# Designing a minibinder for a DUF4274 domain-containing protein

The target is a DUF4274 domain-containing protein from Actinomycetes.

Target sequence: MHFYQDSDRSIKFRTEDPELVDLGLWLSFDMGFSFDCCLDALARVDDVLSGRSQTAGYDGNDYEVSMSNLAAVFAHIGGPPPTSCPMPTVKSAVEEYWRFLLTLPENPDVIRSYRPELPWHLAALLWWEEYWKRPHPYRGRIEGIPAQGPE

Starting binder: FPFQFRDLRAKVPYNPEDPNYYDLRARLTGRNYALFDKLMREARAELGPDIPFAELERRAHARLAEQFDELLARIRAELREERREEERRR

A model of the two together, with the target as the first chain:
């Protein structure tokens, strides 16, 4: 799957696999530009795949996503029947989306309120850890989520 | 996580037969976040620096809900104009 920013600055994707369309729409519609939402998805994927949780959910604006060790189910509210993707595919896609967000310039029309002196992905990380009161499970495991800091 | 907007599902139902549906949703996602951040900043300026975050969040969500129909109408108008421009250039 290939994510890109269109000429109107919206996030879009290409895939040749129709079974990945809801995965791509979930990432682009429900997370969009939000590092916060992507961090939450990364954490839930890892919680399930590590065995810390048997299941996890992600309820976005368009999709209710139910995760188990084998698969995630993407249910569009009021839409077509749900689709499913293997969890290794979902993990790779969420990690790819995180890396994609790191490549985007910050939108100058967005004025951040939490830790605006930090790069957005690091402010989002600190906010996520403050909100959930635990270290992010991807600390030191992916670009943009360092093992320690900032601070 | 705090950025869910419950009225979105009722106001923009799934409609893949609409040629603008996917463009509409992609733009709405970006502008929804930008508007929420703006409303958080305005609520803090109005209510003061010591207001609890949960109260700022409730205020910003309420105001986002009040402005959602106008935001949606603006995006739809933009897409209609862009489609008219594309037709004129063909």
């Amino acid at each position: 799957m290939h994510f890109y920013q269109d000429s109107d600055r919206s996030i879009k994707f290409r895939t040749e696999d129709p079974e990945l369309v809801d995965l791509g729409l979930w990432l682009s519609f429900d997370m969009g530009f939000s590092f916060d939402c992507c961090l939450d998805a990364l954490a839930r994927v890892d919680d399930v795949l590590s065995g810390r949780s048997q299941t996890a959910g992600y309820d976005g604006n368009d999709y209710e996503v139910s995760m188990s060790n084998l698969a995630a189910v993407f249910a569009h509210i009021g839409g077509p029947p749900p689709t499913s993707c293997p969890m290794p595919t979902v993990k790779s896609a969420v990690e790819e989306y995180w890396r994609f967000l790191l490549t985007l310039p910050e939108n100058p029309d967005v004025i951040r309120s939490y830790r605006p002196e930090l790069p957005w992905h690091l402010a989002a990380l600190l906010w996520w850890e403050e909100y959930w009161k635990r270290p992010h499970p991807y600390r030191g495991r992916i670009e943009g989520i360092p093992a320690q800091g900032p601070e | 996580f705090p950025f869910q907007f419950r009225d979105l599902r009722a106001k923009v139902p799934y409609n893949p037969e609409d040629p603008n549906y996917y463009d509409l949703r992609a733009r709405l996602t970006g502008r929804n976040y930008a508007l929420f951040d703006k409303l958080m900043r305005e609520a803090r300026a109005e209510l003061g620096p010591d207001i609890p975050f949960a109260e700022l969040e409730r205020r910003a969500h309420a105001r986002l809900a009040e402005q959602f129909d106008e935001l949606l109408a603006r995006i739809r108008a933009e897409l209609r104009e862009e489609r008219r421009e594309e037709e004129r250039r063909r």

All structures and outcomes here are computed predictions, not experimental measurements.

## The binder's N-terminus and first two helices

Problem: If p.Phe5Leu + p.Leu8Lys + p.Arg27Asn went into the binder, would the predicted complex be more or less stable?

Solution: Less stable. Helix 1 loses hydrophobic bulk and helix 2 a positive charge, but neither design docks reliably, so contacts cannot say which matters. The start remains the parent sequence, meaning the best design so far.

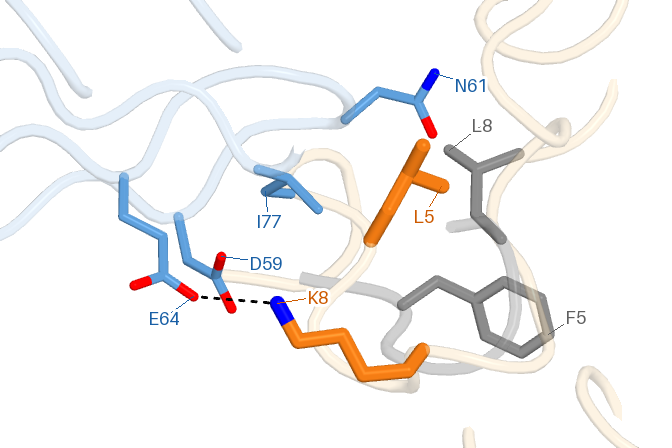
p.Phe5Leu + p.Leu8Lys near target Asp59, Asn61, Glu64 and Ile77, with old side chains gray, new ones orange and target residues blue. Dashes in these pictures mark polar contacts in a single prediction; only those that persist from model to model count as bonds in the text.

Problem: Is the p.Leu8Ile variant a gain or a loss for predicted binding, in your view?

Solution: Seemingly neither; a wash. This helix 1 side chain changes its branching but stays hydrophobic, and the binder's placement stays uncertain. Leu8 is kept.

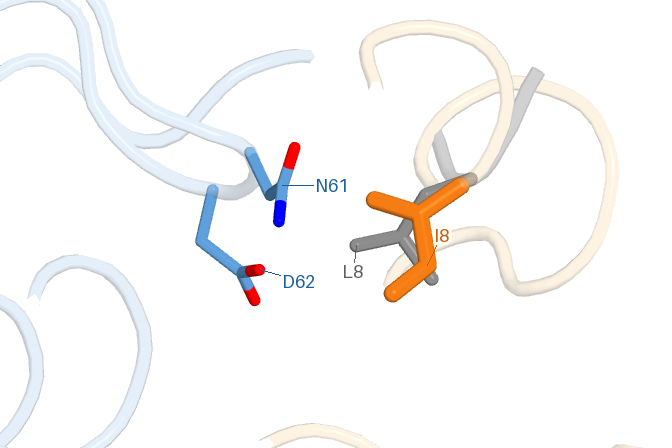
p.Leu8Ile with target Asn61 and Asp62.

Problem: Does p.Phe1Leu + p.Tyr22Leu tend to improve or spoil modelled binding?

Solution: It tends to spoil it. Aromatic rings leave the binder's N-terminal loop and helix 2, with no dependable structure to explain the cost. Both mutations are dropped.

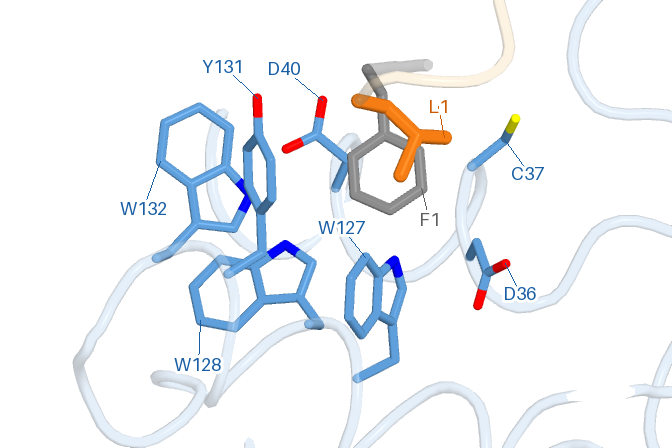
p.Phe1Leu with target residues including Asp36, Cys37 and Tyr131.

Problem: Tell me whether the p.Asp23Val variant gains or loses predicted affinity.

Solution: It loses affinity, so Asp23 stays. Valine removes a charge from helix 2 and is a poor helix former, though the docking is too uncertain to establish a cause.

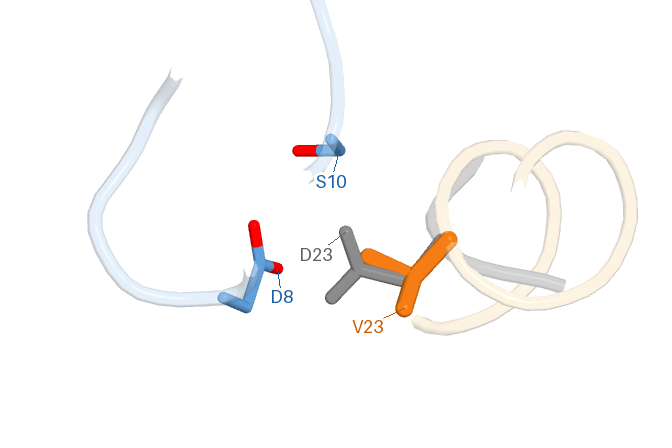
p.Asp23Val with target Asp8 and Ser10.

Problem: Is the p.Ala26Ile variant expected to be a stronger binder than the parent sequence?

Solution: No, weaker. A larger, branched side chain may fit poorly at this helix 2 site, but no reliable contacts confirm that. Ala26 stays.

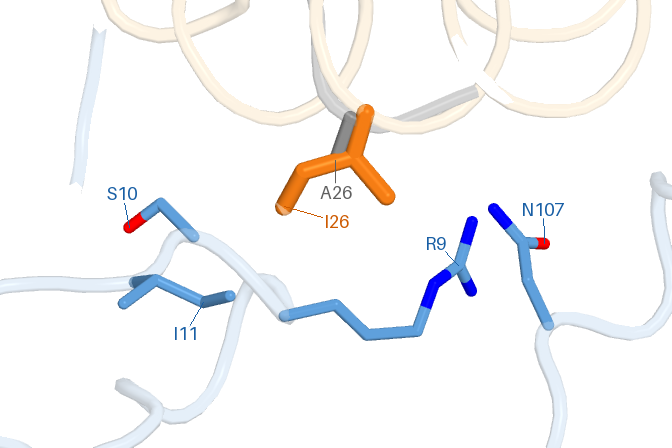
p.Ala26Ile with target Arg9, Ser10, Ile11 and Asn107.

## The N-terminal loop and nearby helices

Problem: Is the p.Phe1Ser variant predicted to be an improvement on the parent sequence?

Solution: No, roughly equal. Trading the binder's terminal ring for a small polar group leaves its placement unresolved, and the mutation is set aside.

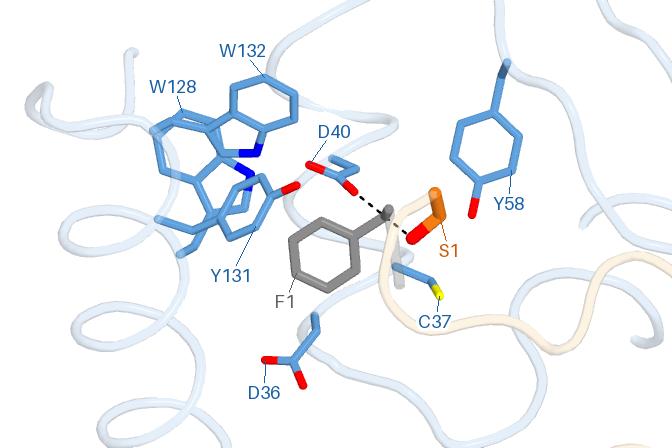
p.Phe1Ser with target residues including Asp36, Cys37 and Tyr58.

Problem: If p.Phe3Gly went into the binder, would the modelled complex be more or less stable?

Solution: More stable, and the binder now docks in a credible orientation. Gly3, in its N-terminal loop, only grazes target Asp59, Gly60 and Asn61. The benefit may therefore come from removing an obstructive ring or letting the backbone bend more freely. This variant becomes the parent sequence.

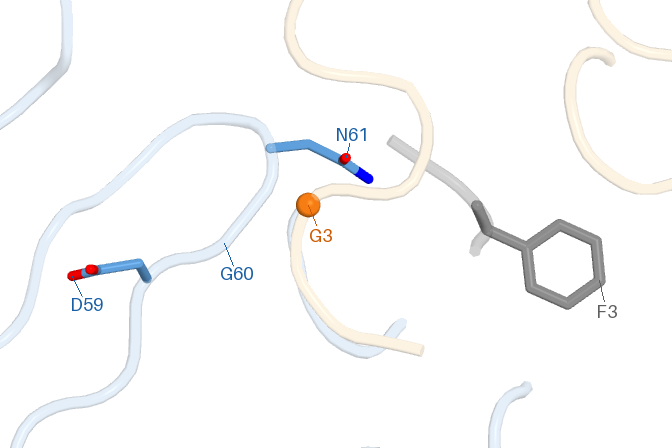
p.Phe3Gly with target Asp59, Gly60 and Asn61.

Problem: Would you call p.Arg6Glu + p.Tyr33Phe a gain or a loss for computed binding?

Solution: Seemingly neither. In helix 1, Arg6 forms a salt bridge with target Glu64, hydrogen-bonds to target Gly60 and Asn61, and rests against target Ile77. Glu6 holds no lasting contact. In helix 2, Phe33 settles against target Phe33, whereas the tyrosine only brushes the target. Gains may offset losses, but the effects cannot be separated. Neither mutation is kept.

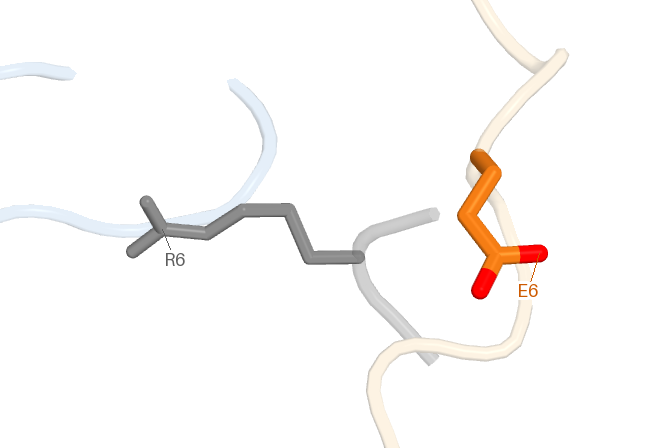
p.Arg6Glu, with no target residue near enough to draw.

Problem: Does p.Phe1Leu alone tend to improve or spoil predicted binding?

Solution: It seems to do neither. Phe1 skims target Asp36 and Cys37, and leucine skims only the latter, suggesting that this terminal side chain contributes little. The parent sequence stands.

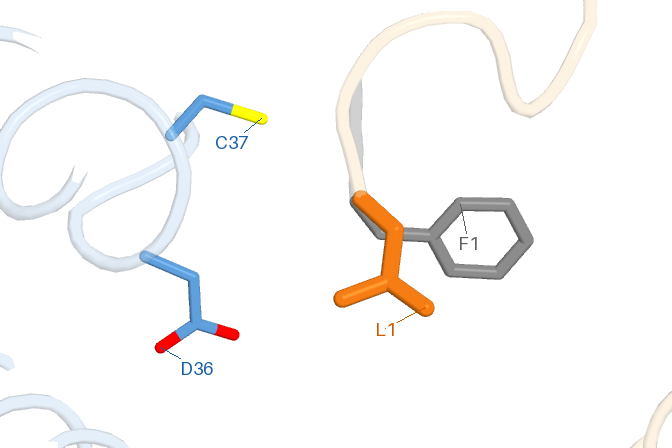
p.Phe1Leu with target Asp36 and Cys37.

## Helices 2 and 3 and the target's loops

Problem: Tell me whether the p.Ala26Phe + p.Gly30Glu variant gains or loses computed affinity.

Solution: It loses affinity. Both original helix 2 residues touch the target only lightly. Phe26 now presses on target Arg9 and Ser10, while Glu30 forms a salt bridge with that arginine and a hydrogen bond to target Asn107. However, the binder shifts, losing its Gln4 backbone bond to target Asn61 and its Tyr22 contact with target Leu25. The added bulk plausibly displaces it, and both mutations are discarded.

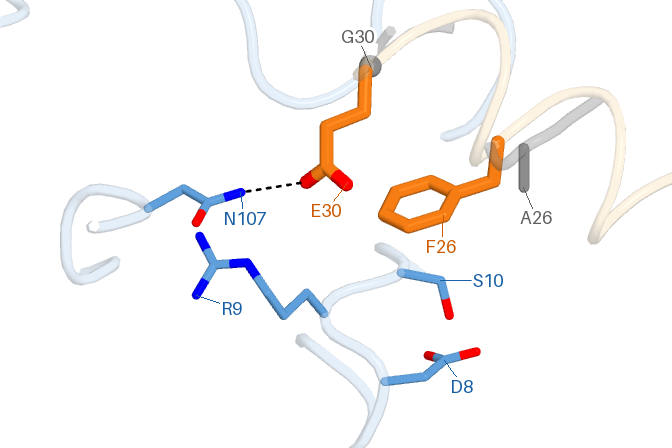
p.Ala26Phe + p.Gly30Glu with target Asp8, Arg9, Ser10 and Asn107.

Problem: Is p.Arg25Met + p.Gly30Ala + p.Arg41Ala predicted to bind more strongly than the parent sequence?

Solution: Yes, more strongly. All three lie in helix 2. Met25 gives up arginine's salt bridge with target Asp62 but still lies against target Phe29, a natural partner for a nonpolar chain. Ala30 fits against target Ser10 and Phe33, where glycine makes scant contact, and alanine generally stabilizes helices. Ala41 keeps contact with target Ile111 but loses target Asp109. No single mutation can be credited, and all three carry forward.

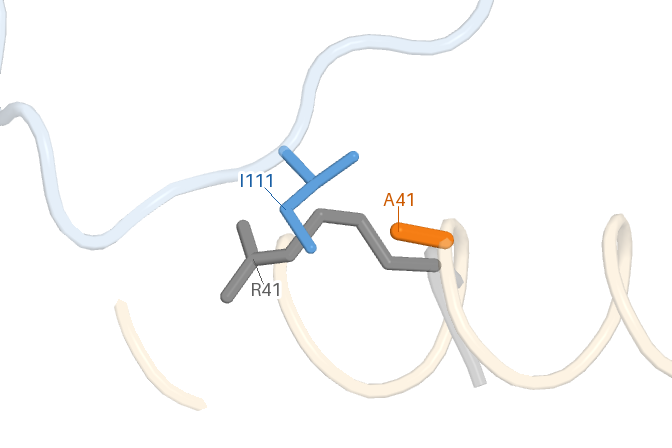
p.Arg41Ala with target Ile111.

Problem: Would you expect p.Thr29Phe + p.Phe53Val to improve on the parent sequence?

Solution: No, it is predicted to be a large step backward. In helix 2, Thr29 touches target Phe29, and its replacement also reaches target Gly32 and Phe33. In helix 3, position 53 trades contact with target Trp127 for target Ser113. Crowding at the first site or lost aromatic packing at the second could be responsible. Neither mutation is kept.

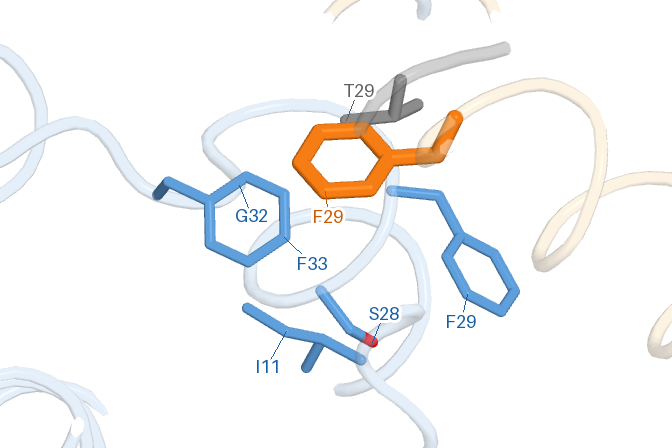
p.Thr29Phe with target residues including Phe29, Gly32 and Phe33.

Problem: If p.Ala41Arg went into the binder, would the computed complex be more or less stable?

Solution: Far more stable. Alanine reaches only target Ile111, whereas the restored arginine also lies along target Asp109 and hydrogen-bonds to its backbone. Binder Arg44 and Phe53 gain contacts with the same loop. A long side chain with a hydrogen-bonding tip seems to suit this site, so the earlier triple variant probably advances despite losing it. Arg41 returns to the parent sequence.

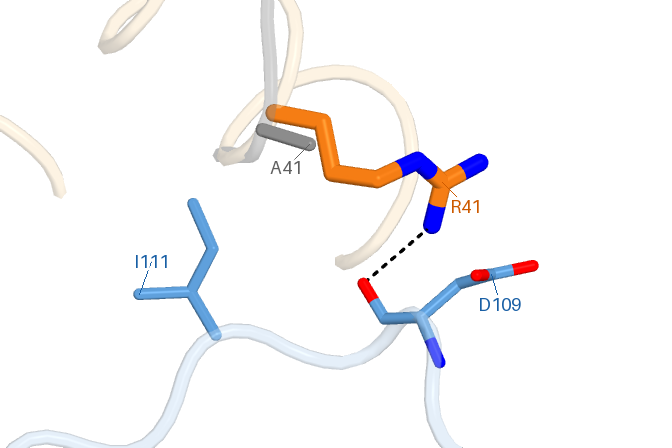
p.Ala41Arg with target Asp109 and Ile111.

## The middle of helix 2 and the N-terminus

Problem: In your view, is the p.Ala30Thr variant a gain or a loss for modelled binding?

Solution: Seemingly a loss. Threonine keeps alanine's contacts with target Ser10 and Phe33 and adds a hydrogen bond to the serine, so contacts do not explain the result. Its branched shape may suit the helix or the available space less well. Ala30 stays.

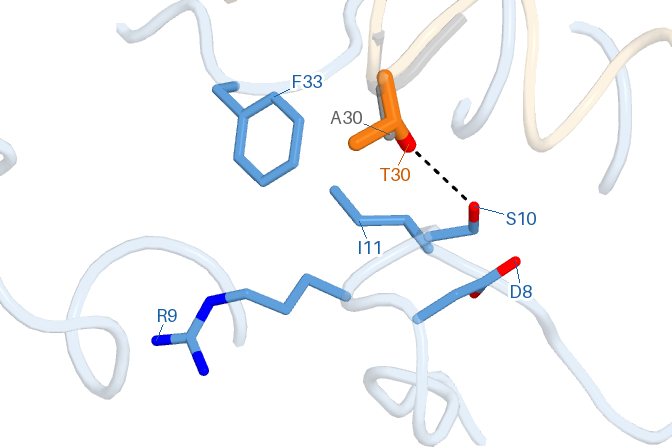
p.Ala30Thr with target residues including Ser10 and Phe33.

Problem: Could you tell me whether p.Phe1Ser + p.Ala34Asp tends to improve or spoil predicted binding?

Solution: It tends to improve it. Ala34 in helix 2 has no consistent partner, whereas the negatively charged Asp34 forms a salt bridge with target Arg9. Ser1, like the phenylalanine it replaces, hardly meets target Cys37. The charge pair is a plausible explanation, but Asp34 is never tested alone. Both mutations are kept.

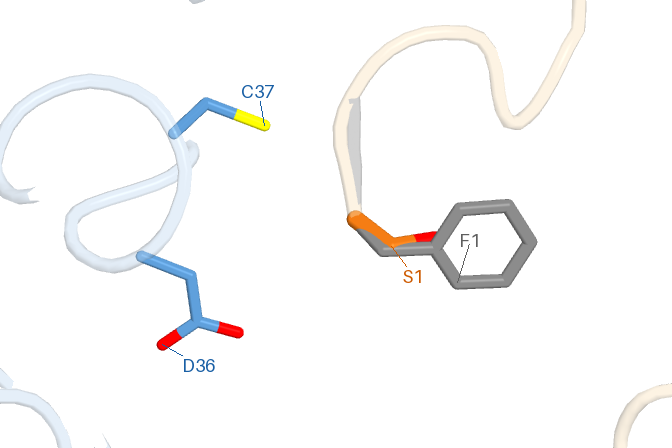
p.Phe1Ser with target Asp36 and Cys37.

## The whole interface

The best design carries p.Phe1Ser + p.Phe3Gly + p.Arg25Met + p.Gly30Ala + p.Ala34Asp. It ranks far above the start, and its interface is predicted with confidence.

Final binder: SPGQFRDLRAKVPYNPEDPNYYDLMARLTARNYDLFDKLMREARAELGPDIPFAELERRAHARLAEQFDELLARIRAELREERREEERRR

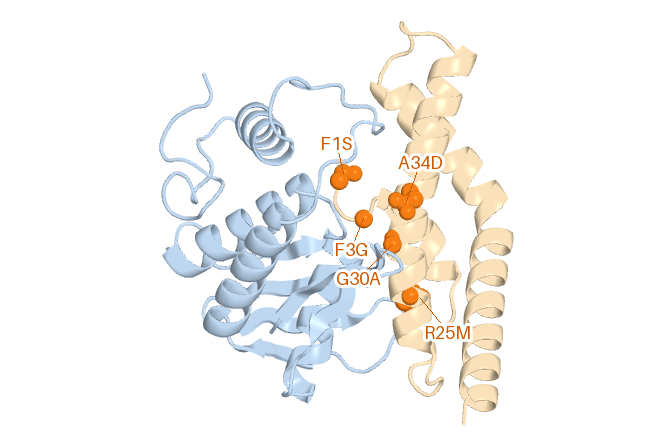
The final complex, with the target pale blue, the binder pale orange and side chains that differ from the start as orange spheres.

The predictions most clearly favor two binder features, each tested alone: glycine rather than a bulky ring at position 3, and arginine at position 41 to reach target Asp109 and Ile111. With support only from combined mutations, they also favor nonpolar Met25 against target Phe29, small Ala30 against target Ser10 and Phe33, and acidic Asp34 opposite target Arg9.

In the final model, the backbone of binder helix 1 hydrogen-bonds to target Asn61. Binder Arg6, Arg9, Asp23 and Arg27 pair with target Glu64, Asp62, Lys12 and Asp8, respectively, although Arg6 can be replaced without evident cost alongside p.Tyr33Phe. Binder position 1 appears tolerant.

The predictions disfavor valine at binder position 23, the larger side chains tried in place of alanine at 26 and 30, and especially phenylalanine at 29 combined with valine at 53. Overall, they favor a helix 2 that stays compact at positions 26 and 30 and reaches the target's loops with charged side chains farther along.